# Side-chain swaps in a nanobody against crystal protein ET79

The target is crystal protein ET79 from Pseudomonas.

Target sequence: MAARSVDVYFENYLNYSLSLKQDSLKLDHGIWDIYPPQKIVQADSGTPGKGHWKTESDGFATGTEGSCTYAFYDAAADQICYVNVHWDDPYAGSNEYDITTDSVNAKVSYSGGDGDNASVTFKIEPR

Starting nanobody, numbered sequentially rather than by an antibody scheme: DVQLQASGGGSVQAGGSLRLSCVASQNIDRYIAMGWYRQVPGSQRERVALIIDLDGIEAGSVEGRFTISRDNAKNSIYLQMNNLKPEDSAVYYCRAIDFESYWGQGTQVTVSS

Predicted complex (target, then binder):
């Protein structure tokens, strides 16, 4: 087990699939164990579409930190919308997480993510 | 660079049908959405029909007369236009959306009484 790791779970409650922006994959610290999926499918009858990825520390006395961006097309707003995800499990200090979107019709949140070998769940849902 | 080539426009009498085609220079299953828009001089482009992601079709409504479809093997989308009316006369554009928006040059549709 790596000294630091983050399992990222994503729950998509929208009626739109999320598509990974390939050139957005960034890993400031650590290594990829599981890459983000190309697509996080839309919700089905209240069951969210799910994604999972994982990063971990690479070597001694170091953490893991990364970011990625998904996009969807909001037909009602005629808008290409982005969902930005950031996770940071440092060697020293508290874990930090952030999720943002420019969609006026969606809201985002996260839960969990404590500990050296953390599991965090990000969500996007209709506003 | 993405290129979209729209074709199939022309002149038709009211009540007639036309089928527009749009061929993309890249594999179309990469796009988040593709669609058809139309514009008359002096107005904004109006969405006519839209396909969102691989599993969904969301047709714009022109009184149920227009149907969008796609053929991934030909990198194409189509607009079947039935029971055409003079007010359907416009330049029709195809659009593809990934993380940016791309437009074709358009094809003229003219519907006469």
């Amino acid at each position: 087990m790596a000294a630091r790791s983050v399992d990222v779970y994503f729950e998509n409650y929208l009626n739109y699939s999320l598509s990974l922006k390939q050139d957005s994959l960034k890993l400031d610290h650590g290594i990829w164990d599981i890459y983000p999926p190309q697509k996080i499918v839309q919700a089905d009858s209240g069951t969210p579409g799910k994604g999972h990825w994982k990063t971990e520390s690479d070597g001694f006395a170091t953490g893991t930190e990364g970011s990625c961006t998904y996009a969807f097309y909001d037909a009602a707003a005629d808008q290409i919308c982005y969902v930005n995800v950031h996770w940071d499990d440092p060697y020293a200090g508290s874990n930090e997480y952030d999720i943002t979107t420019d969609s006026v019709n969606a809201k985002v949140s996260y839960s969990g993510g404590d500990g050296d070998n953390a599991s965090v769940t990000f969500k996007i849902e209709p506003r | 660079d993405v290129q979209l080539q729209a074709s199939g426009g022309g002149s038709v009498q009211a009540g007639g049908s036309l089928r527009l085609s749009c061929v993309a220079s890249q594999n179309i299953d990469r796009y988040i959405a593709m669609g058809w828009y139309r514009q008359v001089p002096g107005s904004q482009r109006e969405r006519v029909a839209l396909i969102i992601d691989l599993d969904g079709i969301e047709a714009g409504s022109v009184e149920g007369r227009f149907t969008i479809s796609r053929d991934n093997a030909k990198n194409s989308i189509y607009l079947q236009m039935n029971n055409l009316k003079p007010e359907d006369s416009a330049v029709y554009y195809c659009r593809a959306i990934d993380f940016e928006s791309y437009w074709g040059q358009g094809t003229q549709v003219t519907v006469s009484s």

All structures and binding outcomes below come from computation, and none has been measured.

1. The first round makes two swaps, L50T and R95Q, and the variant underperforms the starting design in silico by a wide margin. Binder L50 in CDR2 rests against target Y73, while R95 in CDR3 hydrogen-bonds to that tyrosine and forms a salt bridge with target D78. Threonine and glutamine only graze Y73, and the salt bridge disappears. Either loss could be responsible. The starting design remains the reference, the best so far and the base for further swaps.

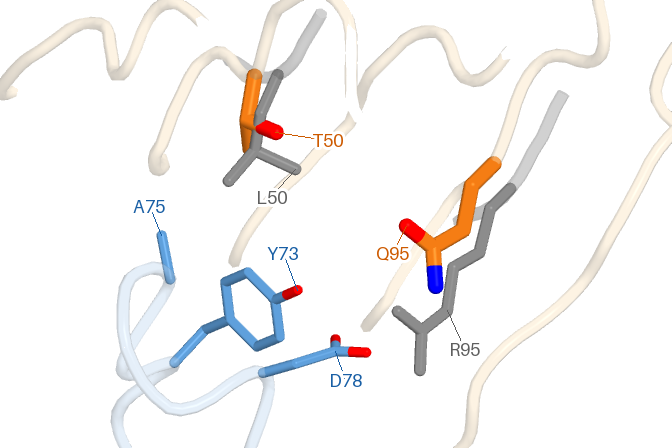
L50T and R95Q are shown near target Y73, A75 and D78, with old side chains gray, new ones orange and target residues blue. Each close-up shows one of several predicted models, with close polar atoms joined by dashes; the text follows the consensus of the predictions, so the two can differ.

2. E100N leaves predicted affinity about the same and is not kept. The CDR3 glutamate only brushes target I80, and asparagine makes no lasting contact, so the charge here seems to matter little.

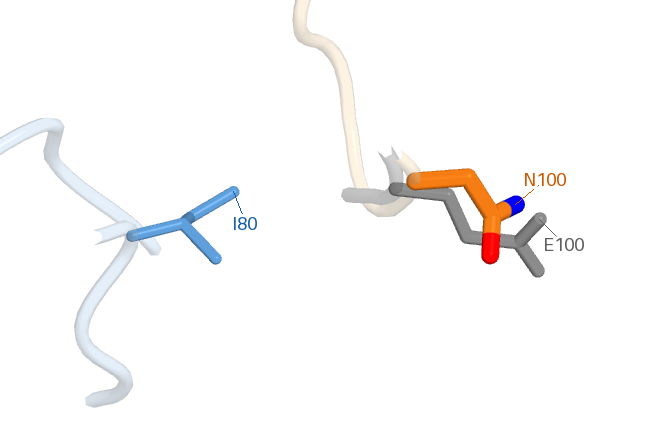
E100N is shown beside target I80.

3. With I52V, the nanobody performs on a par with the reference in silico. Binder I52 lies against target Y16. Valine, one carbon smaller, keeps that contact and also meets target Y73. Either branched, nonpolar side chain appears to suit these rings, and I52 stays.

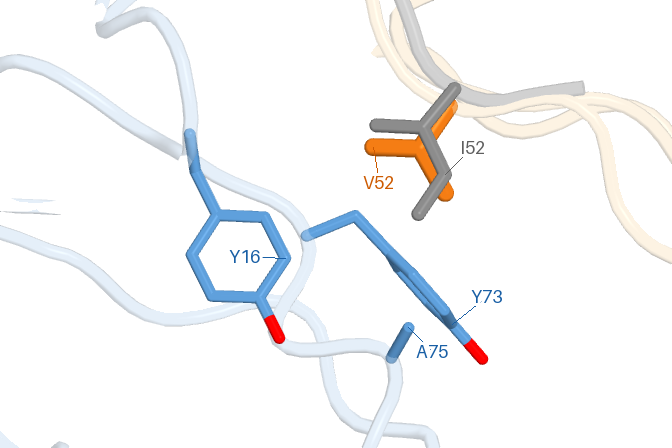
I52V is shown with target Y16, Y73 and A75.

4. Pairing F99V with E100Y brings no clear change in expected affinity. Binder F99 covers target S19, L20, K21 and A71, and its backbone hydrogen-bonds to target Y82. Valine gives up L20 and that bond, while binder Y100 only skims target I80. A new backbone hydrogen bond from binder D29 to target K39 may offset some of the loss. Neither swap is retained.

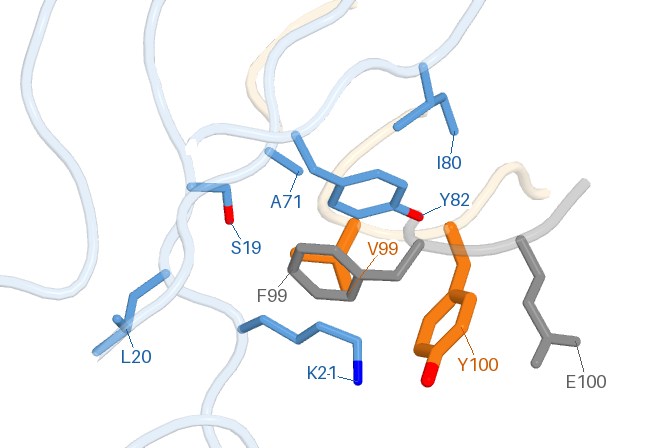
F99V and E100Y are shown with target S19, L20, K21, A71, I80 and Y82.

5. The variant carrying A33Y and F99P is expected to be a much weaker binder and is discarded. In the reference, binder A33 sits against target Y73, and F99 against the target loop around L20. The variant cannot be placed reliably on the target, so its contacts are unknown. Tyrosine might crowd the alanine's site, or proline, with its constrained backbone and missing amide hydrogen, might distort CDR3.

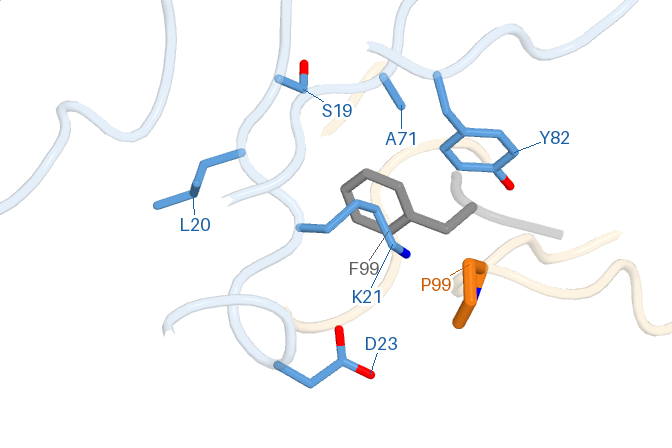
F99P is shown with target S19, L20, K21, D23, A71 and Y82.

6. Together, D53E and E100N are expected to enhance affinity, and both enter the reference. Binder D53 hydrogen-bonds to target S17 and forms a salt bridge with target K39, yet neither E53 nor N100 holds a steady contact. Instead, binder L54 settles against S17 and K39, and framework Y37 meets target D78. Since E100N alone was neutral, D53E is implicated, perhaps through a rearrangement of CDR2 in this particular setting.

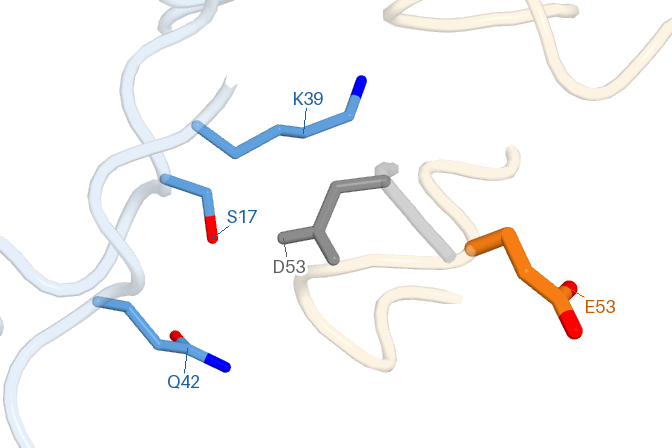
D53E is shown with target S17, K39 and Q42.

7. I97V outperforms the new reference in silico and is carried forward. Both side chains at this CDR3 position nestle against target Y73 and I80. The smaller valine may fit this nonpolar patch more comfortably, but the unchanged partners do not explain the gain.

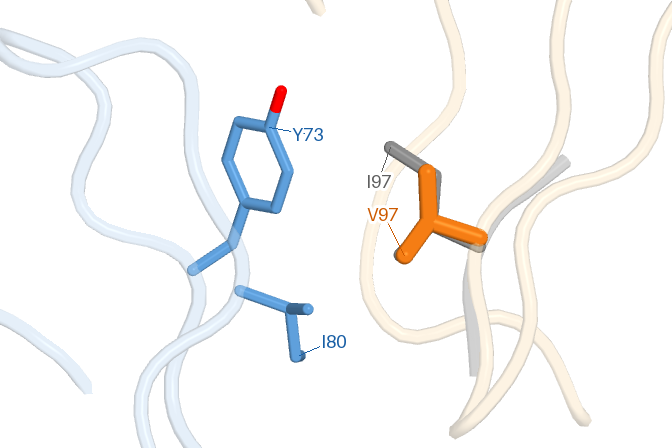
I97V is shown with target Y73 and I80.

8. Combining L54Y with R95G is expected to reduce affinity sharply, so the reference stands. Binder Y54 lies against target K39 as leucine did, whereas glycine loses the arginine's hydrogen bond to target Y73 and offers nothing in return. That loss is a plausible cause, although the bulkier tyrosine could contribute.

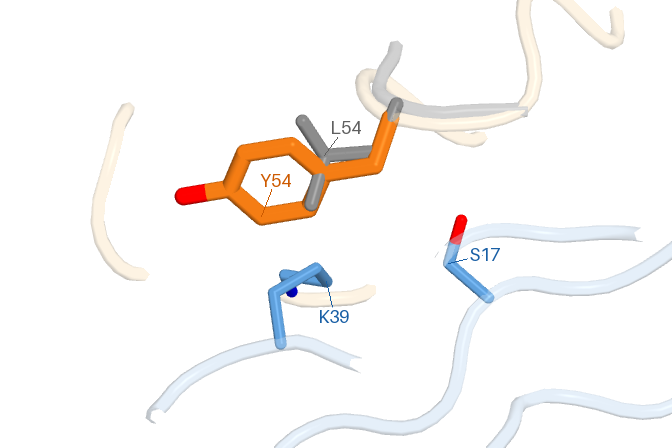
L54Y is shown with target S17 and K39.

9. The next round joins I32Q to I52V, giving a variant that greatly underperforms in silico and is dropped. Binder I32 in CDR1 touches target S19, Y73 and I80. Glutamine hydrogen-bonds to S19 and to the backbone of target A71 and Y73, while binder V52 slips off Y73. As I52V was tolerated in an earlier reference, suspicion falls on glutamine, whose new bonds may not repay the cost of stripping water from its amide.

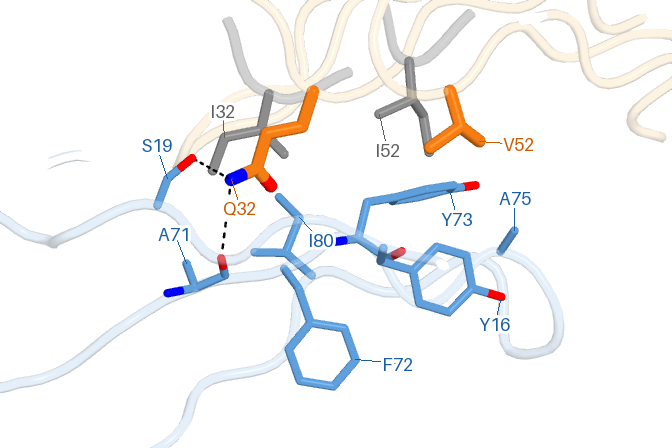
I32Q and I52V are shown with target Y16, S19, A71, F72, Y73, A75 and I80.

10. I32Q returns with L54N, and this design is expected to be a far weaker binder than the reference. Binder Q32 hydrogen-bonds to target S19 and the Y73 backbone. N54 trades leucine's packing against target K39 for hydrogen bonds to target S17 and K39. Polar bonds seem a poor substitute for nonpolar contact at one or both sites, and neither swap is kept.

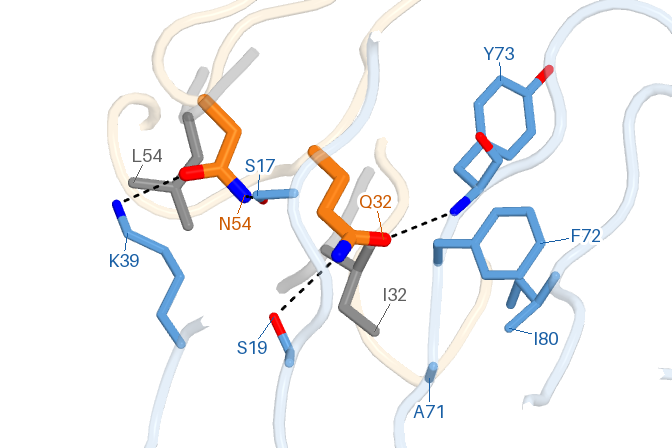
I32Q and L54N are shown with target S17, S19, K39, A71, F72, Y73 and I80.

11. L54M with F99I underperforms heavily in silico, leaving the reference unchanged. Binder M54 keeps contact with target K39 and adds S17. Binder I99 retains the backbone bond to target Y82 and leans on K21 and Y82, but leaves target L20 and A71. The valine tolerated in round 4 still reached A71, so that contact may matter, though neither swap is tested alone.

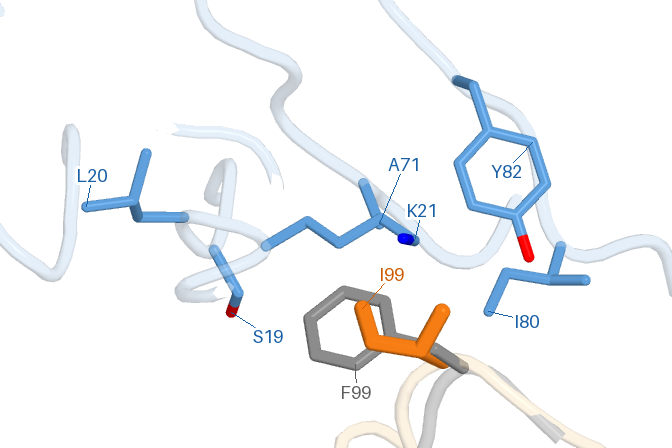
F99I is shown with target S19, L20, K21, A71, I80 and Y82.

12. R30N makes no appreciable difference to predicted affinity and is set aside. Neither arginine nor asparagine at this CDR1 position engages the target consistently, which fits the outcome.

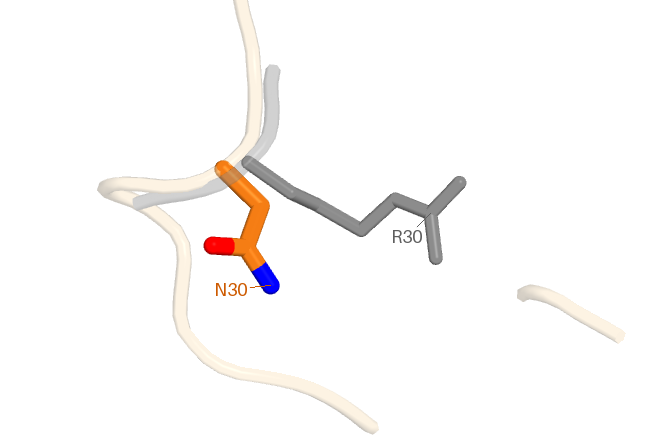
R30N is shown with no target residue close enough to draw.

13. With R95K, the design roughly matches the reference in silico, and arginine stays. Lysine loses the hydrogen bond to target Y73 and makes only glancing contact with it, so that bond appears dispensable. A long, positively charged side chain near target D78 may be what counts, although lysine shows no salt bridge.

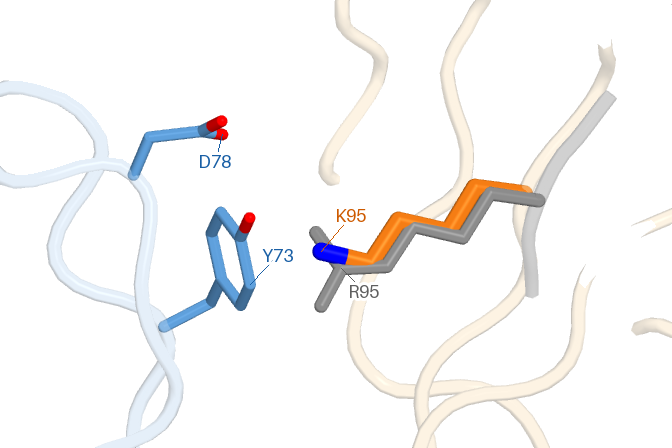
R95K is shown with target Y73 and D78.

14. I32W and M34L yield what is expected to be a stronger binder, which becomes the reference. Binder W32 keeps isoleucine's contacts with target S19 and Y73, exchanges I80 for A71 and F72, and hydrogen-bonds to S19. Unlike glutamine, tryptophan supplies that bond along with a broad nonpolar face, which probably suits this surface. Binder residue 34 has no steady target contact before or after, though an indirect contribution from leucine cannot be excluded.

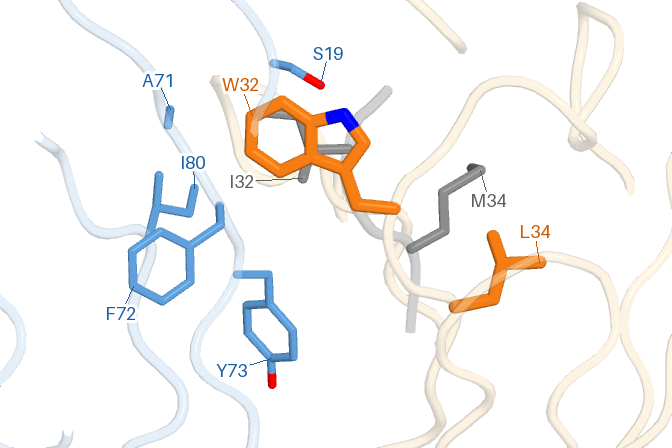
I32W and M34L are shown with target S19, A71, F72, Y73 and I80.

15. On its own, R95N is expected to reduce affinity, and it is not adopted. In the current reference, binder R95 forms a salt bridge with target D78, whereas the short, neutral asparagine has no stable partner. Given the tolerance of lysine, this suggests a need for positive charge, length or both, consistent with rounds 1 and 8.

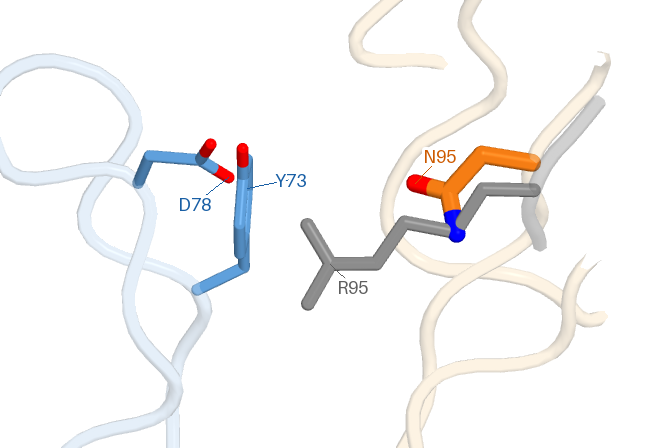
R95N is shown with target Y73 and D78.

16. E53D with D55S performs about as well as the reference in silico, and neither swap is kept. The restored binder D53 regains its hydrogen bond to target S17, which glutamate lacks, and S55 grazes target Q42 where aspartate had no steady contact. The apparent advantage of E53 in round 6 may therefore depend on the surrounding sequence.

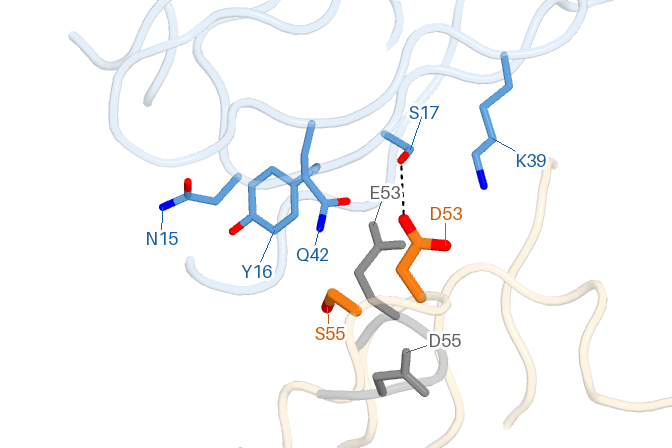
E53D and D55S are shown with target N15, Y16, S17, K39 and Q42.

The best design overall is the reference from round 14. It carries I32W, M34L, D53E, I97V and E100N, has a confidently modelled interface, and far outperforms the starting nanobody in silico.

Final sequence: DVQLQASGGGSVQAGGSLRLSCVASQNIDRYWALGWYRQVPGSQRERVALIIELDGIEAGSVEGRFTISRDNAKNSIYLQMNNLKPEDSAVYYCRAVDFNSYWGQGTQVTVSS

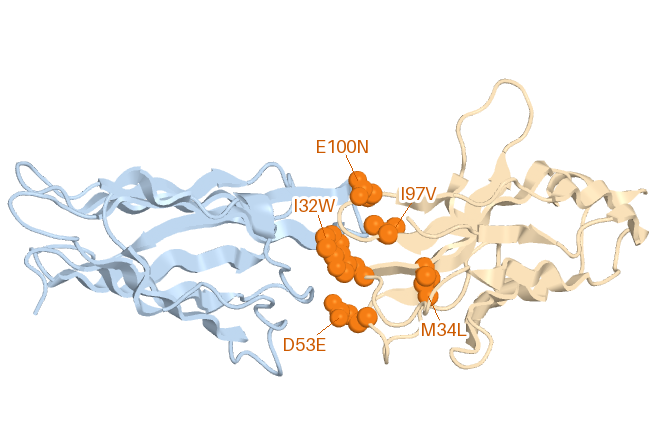
The final complex is shown with the target pale blue, the binder pale orange and the side chains that differ from the start as orange spheres.

The predictions favor a binder that surrounds target Y73 and its neighbors with nonpolar side chains. Binder W32 spreads over target S19, A71, F72 and Y73, while A33, L50 and V97 also press against Y73, with valine preferred to isoleucine at 97. Binder F99 extends the interface across target S19, L20, K21 and A71. Beside this patch, target D78 takes salt bridges from binder R47 and R95 and a hydrogen bond from Y37, and position 95 does best with a long, positive side chain.

The predictions disfavor short, neutral residues at binder position 95. On the less direct evidence of paired swaps, they also caution against glutamine at 32, tyrosine at 33, threonine at 50, replacing L54, and proline or isoleucine at 99. Positions 30 and 100 tolerate the changes tried. Added hydrogen bonds alone are not enough on this surface: the favored designs preserve nonpolar contact around target Y73 and positive charge near target D78.